User: The target is the polyhydroxyalkanoic acid system protein from Pseudomonas.

Target sequence: MANVKITREHNLGLDKALASARALVDGLAEQYGLTTYWSDTGVTVKHGLTGITGTLEVTDKVVTVFVELNFLQSAFKGVIESTINSILNKELG

Starting nanobody, numbered sequentially along its chain: QLQLVESGGGLVQAGGSMRLSCAASRNVPLLGVGWHRQAPGKQRELVAKILYGTPQYADSVKGRFTISRDNTKNTVYLQMNSLKVEDTAVYYCAAITSEGLKVYWGQGTQVTVSS

Predicted structure:
């Protein structure tokens, strides 16, 4: 199993961070064909062709992205890390 | 930008057959291709896909539908046999390239199965 975990600090506070996450994830869902399952503090997503699943969780201080990759999906690890880091740099940097 | 264009949809009686086609606008390696469908009031669902050369099907269509691709024509097909009224939906072609996980969608083609 190859997993991706990325944590980034933020200074938005919980309410603003959740609002920003919703806008970001909704845009990504269109671009990457994601099905989204929202909770009070985050979202679980599933990629429409590969079945790759991930979670985004928000606190008042950090955003954490976690992606589970099975054996066949491990080939996507590098592109997933690069994509998530790029998005987080753009939105939080 | 990769564009996908579906064709072949229409009206068919239950028990009948139909073949959908999806043409890609340029010749690029496709890591994954598939067909999704969306019935009124329902979420879009996977019907069939080829990922890393291996076909996979939703349980509801196994044994009735066959996905295939013709790389020389840059085209993906969905052969649908033994159609049921519950197969009525808009069918969308989908693909990913080796460049990333962005999904390219076609515009959709309506399939209506009458009893």

Reply: The structures and effects described here are a structural model's predictions, unverified by measurement.

User: What does I to T at position 96 do? This CDR3 isoleucine rests against target L49.

Reply: It is expected to hurt. The mutant has no reliable pose, perhaps because the smaller, more polar threonine is a poor partner for leucine.

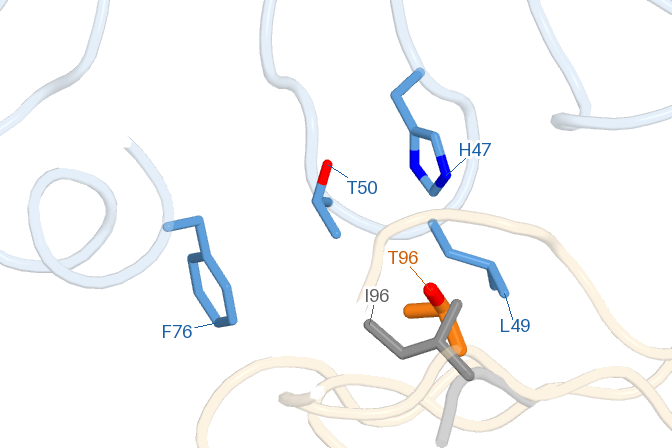
I to T at position 96, with the old side chain gray, the new one orange and target H47, L49, T50 and F76 blue. Throughout, dashed lines are the polar contacts of just the one model drawn; a bond that most other predictions lack is treated as absent in the text.

User: And K to P at position 102, where the CDR3 lysine lies against target Q31?

Reply: Binding is far less likely, by the model, and no dependable placement emerges. Proline restricts the backbone and may disturb the hydrogen bond between neighboring binder V103 and target Q31.

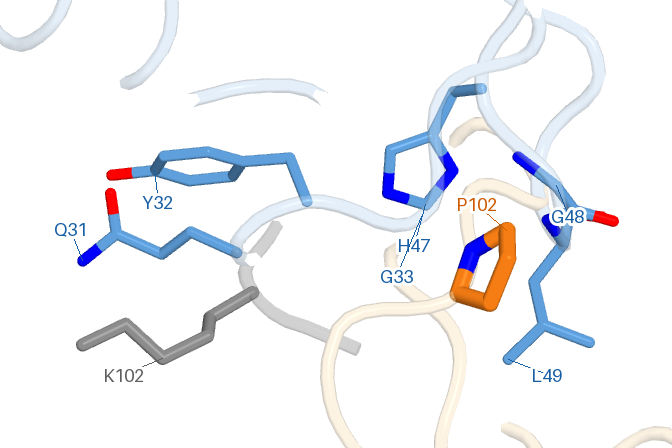
K to P at position 102, overlaid on the template's pose near target Q31, Y32 and H47.

User: In CDR1, L31 contacts target F76. What about L to I at position 31?

Reply: Little change is expected, so the template stays. Isoleucine only grazes target F76, suggesting that this contact can loosen at little cost.

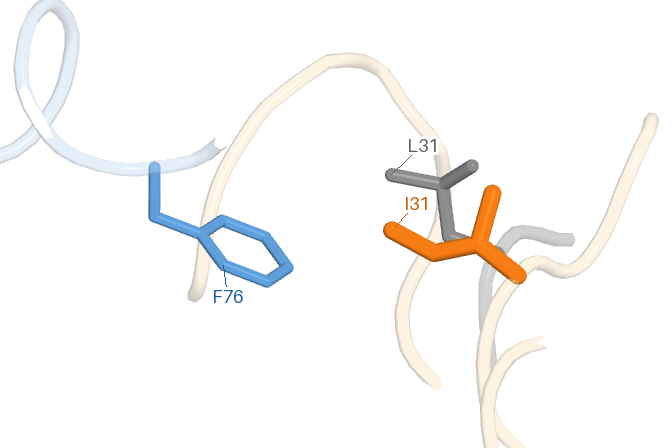
L to I at position 31, beside target F76.

User: Suppose the isoleucine against target L49 becomes an acid, with I to E at position 96?

Reply: That is expected to hurt badly. The model cannot place the mutant with confidence, and burying a charge beside a hydrophobic side chain is probably costly.

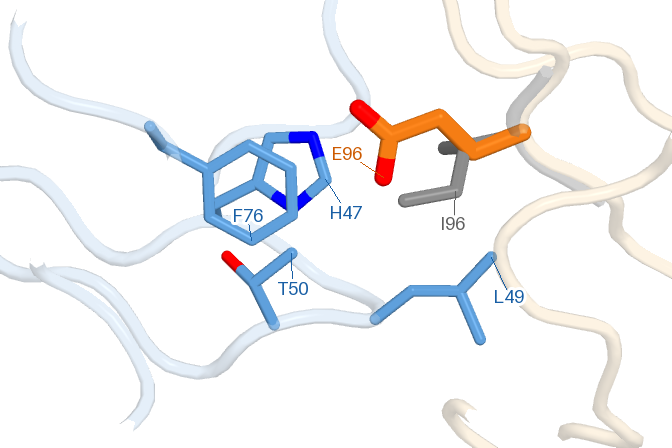
I to E at position 96, overlaid on the template's pose near target L49 and F76.

User: Binder K49, in CDR2, touches target L49 and hydrogen-bonds to its backbone. How does K to M at position 49 fare?

Reply: The mutant is less likely to bind, by the model, and its pose is uncertain. Methionine resembles lysine's greasy stem but lacks the amino group, so the missing hydrogen bond may be responsible.

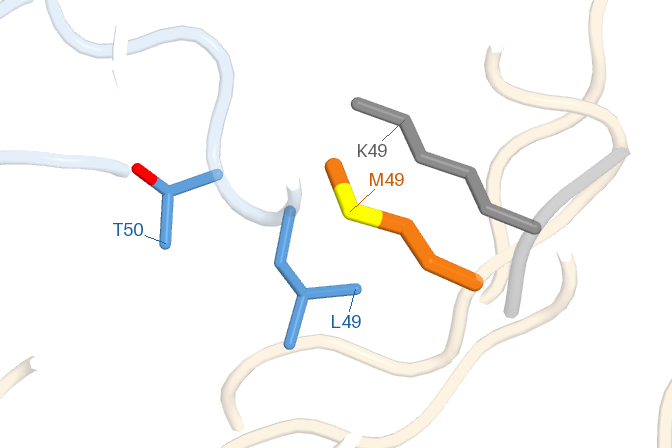
K to M at position 49, with target L49 and T50.

User: What about L to Y at position 101? This CDR3 leucine nestles among target H47, I52, F76 and I80, and its backbone hydrogen-bonds to that histidine.

Reply: The edit is expected to hurt. No convincing pose results, possibly because tyrosine is too long and polar for this largely hydrophobic pocket.

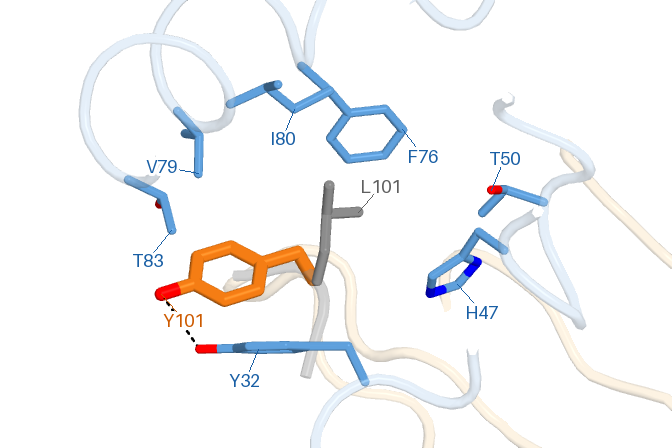
L to Y at position 101, among target Y32, H47, F76 and I80.

User: In CDR2, Y52 leans on target L72. What follows from Y to F at position 52?

Reply: This mutant is more likely to bind, by the model, and becomes the template. The ring now meets target F76. Without its hydroxyl, it probably settles more easily on this hydrophobic stretch of helix.

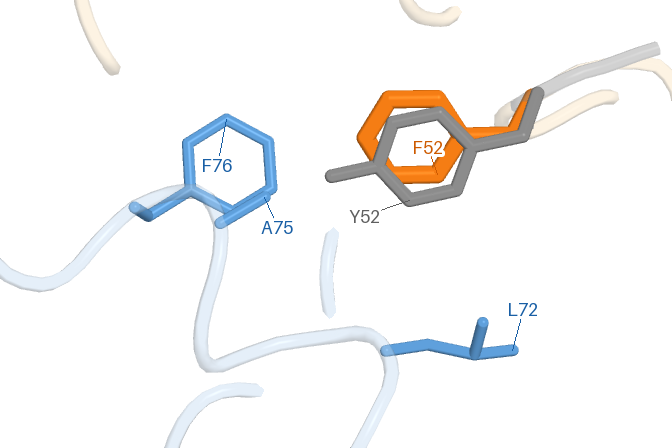
Y to F at position 52, with target L72, A75 and F76.

User: On that template, what about K to L at position 49, replacing the lysine that touches target L49 and bonds to its backbone?

Reply: It is expected to hurt severely, and the pose is unresolved. Like methionine, leucine has no side-chain hydrogen-bond donor, and its branched shape may fit less well too.

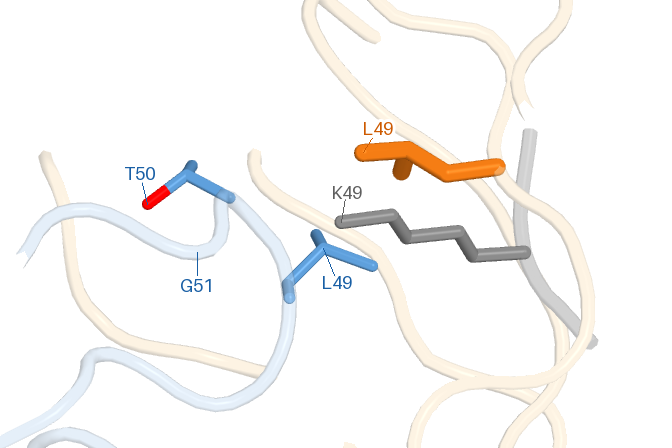
K to L at position 49, with target L49, T50 and G51.

User: Binder L51, in CDR2, sits against target T50. What does L to F at position 51 do?

Reply: It is expected to help greatly and joins F52 in the template. The ring keeps target T50 and reaches F76, plausibly filling space between the target's loop and helix. Binder L46 gains contact with target G48, and binder V103 with target L49. Binder K49 now hydrogen-bonds to the backbone of target G48, while binder H36 loses its bond there.

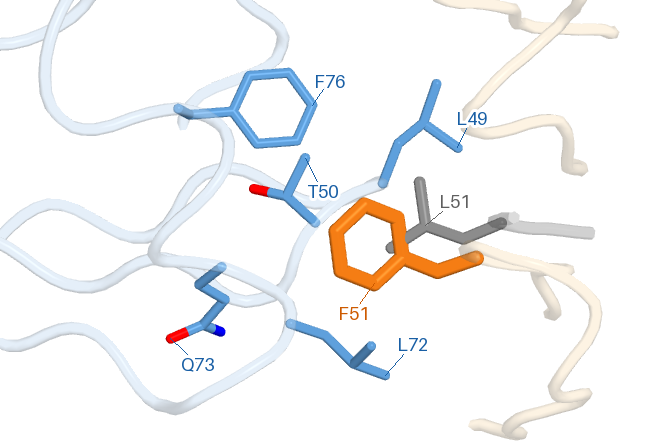
L to F at position 51, with target T50, L72, Q73 and F76.

User: Binder I96 now touches both target L49 and F76. How about I to V at position 96?

Reply: By the model, the mutant is far less likely to bind. Valine retains target L49 but loses F76. Together with the threonine and glutamate mutants, this suggests that the position needs reach as well as hydrophobic character.

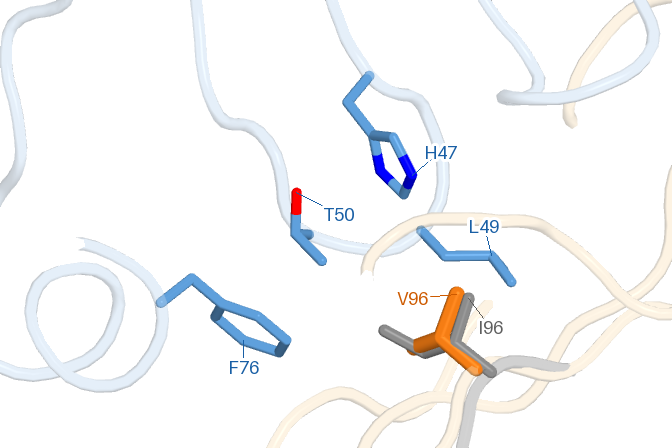
I to V at position 96, with target L49 and F76.

User: What does K to L at position 49 do in this template, where the lysine bonds to the backbone of target G48 and touches target L49?

Reply: Again it is expected to hurt badly, leaving no trustworthy pose. A hydrogen bond to this target loop seems to matter, whichever residue accepts it.

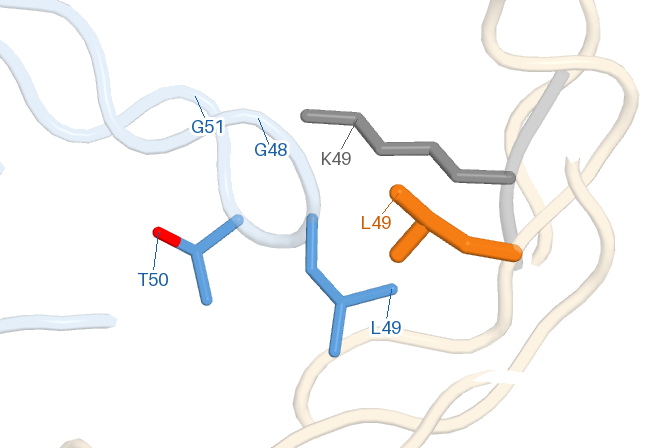
K to L at position 49, with target G48, L49, T50 and G51.

User: In CDR3, G100 just brushes target F76 and V79. What about G to E at position 100?

Reply: Binding becomes much less likely, by the model, with no settled placement. Glutamate may crowd a charge against the hydrophobic helix, or the binder's loop may need a bend that favors glycine.

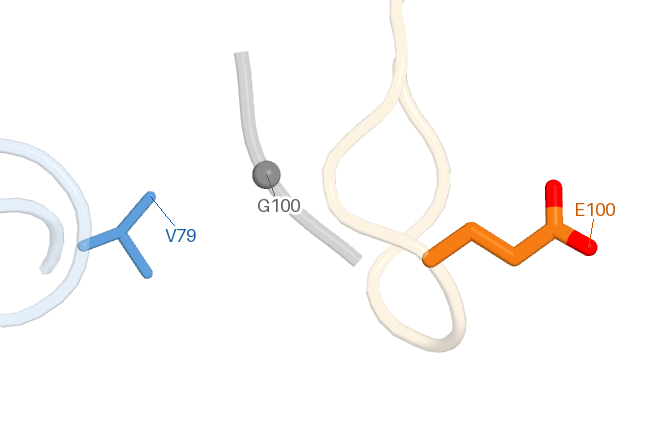
G to E at position 100, overlaid on the template's pose beside target V79.

User: And L to P at position 31, replacing the leucine against target F76?

Reply: This is expected to help, and the template takes it on. Proline keeps that contact. Binder F51 gains target L72 and Q73, and binder F52 gains target L72, although binder I96 loses target L49. Since isoleucine makes little difference here, proline's compact, rigid ring may be what lets CDR2 sit closer to the helix.

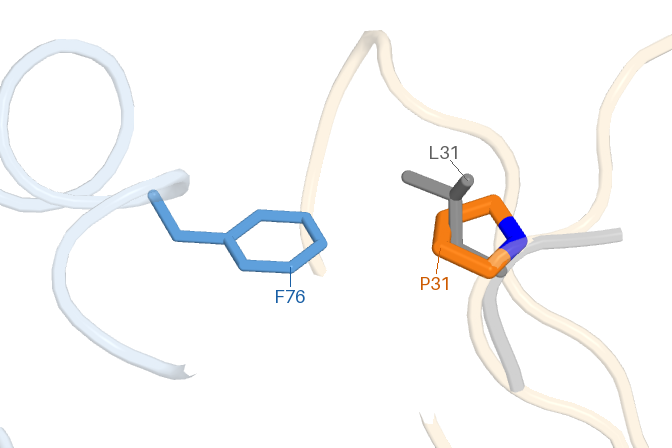
L to P at position 31, beside target F76.

User: Binder T54, in CDR2, has no consistent contact with the target. What comes of T to L at position 54?

Reply: The mutant is about as likely to bind, by the model, so threonine stays. Leucine only skims target L72, probably burying too little surface to matter.

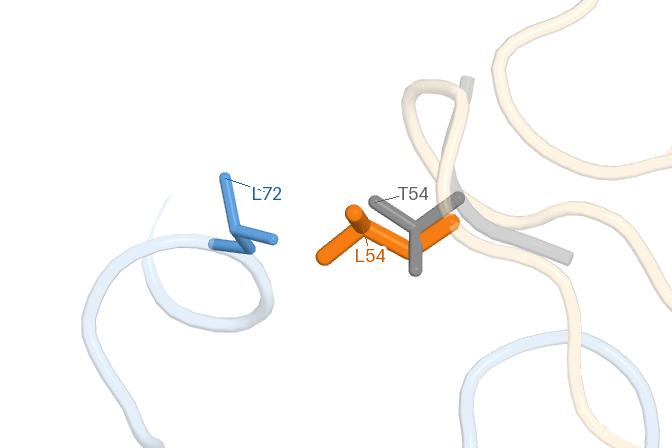
T to L at position 54, near target L72.

User: What about A to I at position 94? This CDR3 alanine touches target L49.

Reply: It is expected to hurt a great deal. Isoleucine still meets target L49, but binder H36 and V103 both lose it, and binder F51 loses target L72. The extra bulk probably wedges the surfaces apart.

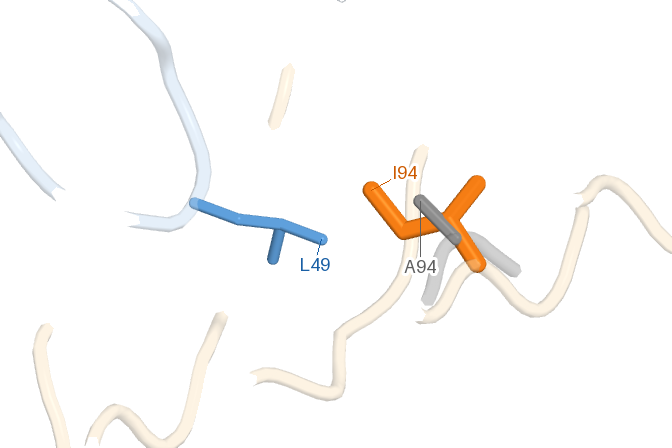
A to I at position 94, beside target L49.

User: Binder F51 now spans target T50, L72, Q73 and F76. What happens with F to L at position 51?

Reply: The reversal makes binding far less likely, by the model. Leucine keeps only target T50. Binder P31 loses target F76, binder V103 loses target L49, and the hydrogen bond from binder K49 shifts from target G48 back to target L49. The ring appears to set the seating of the wider interface.

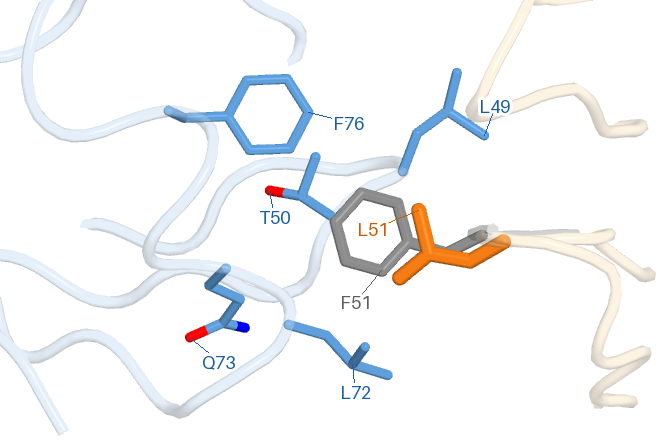
F to L at position 51, with target T50, L72, Q73 and F76.

User: In CDR1, V33 makes only glancing contact with target L49. How does V to F at position 33 fare?

Reply: It is expected to be roughly neutral, and the template keeps valine. Phenylalanine also hardly reaches target L49, while binder L101 loses target I52. The contacts do not explain why the larger ring is tolerated.

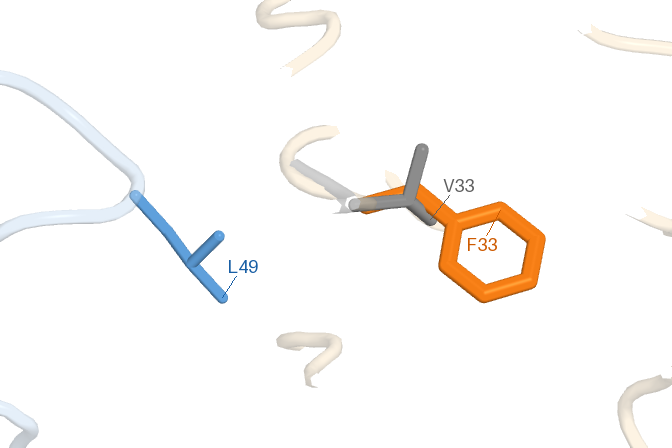
V to F at position 33, near target L49.

User: Which design comes out best overall?

Reply: The template carrying L to P at position 31, L to F at position 51 and Y to F at position 52. By the model, it is far more likely to bind than the starting nanobody, and its interface is predicted with confidence.

Its sequence: QLQLVESGGGLVQAGGSMRLSCAASRNVPLPGVGWHRQAPGKQRELVAKIFFGTPQYADSVKGRFTISRDNTKNTVYLQMNSLKVEDTAVYYCAAITSEGLKVYWGQGTQVTVSS

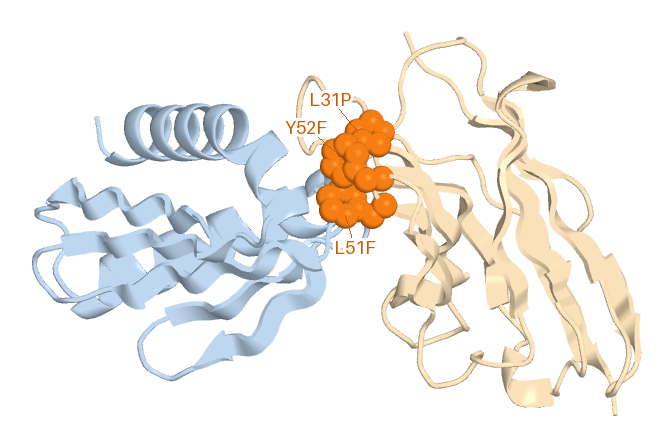
The whole final complex, with the target pale blue, the binder pale orange and side chains that differ from the start as orange spheres.

User: What does this target want from a binder?

Reply: The predictions favor hydrophobic cover for the target helix around L72 and F76. On the binder, that means phenylalanine at 52 and especially 51, proline at 31 and isoleucine at 96, with leucine at 101 filling the pocket lined by target Y32, H47, I52, F76 and I80.

At the target's G48 and L49 loop, they favor binder K49 as a hydrogen-bond donor and a small alanine at 94, leaving room for binder H36 and V103. Hydrogen bonds involving backbone atoms complete the modelled interface, linking binder L101 to target H47, binder V103 to target Q31 and binder W105 to target E30.

They disfavor shorter or polar side chains at binder position 96, hydrophobic replacements at 49, added bulk at 94 or 101, glutamate in place of glycine at 100, and proline at 102.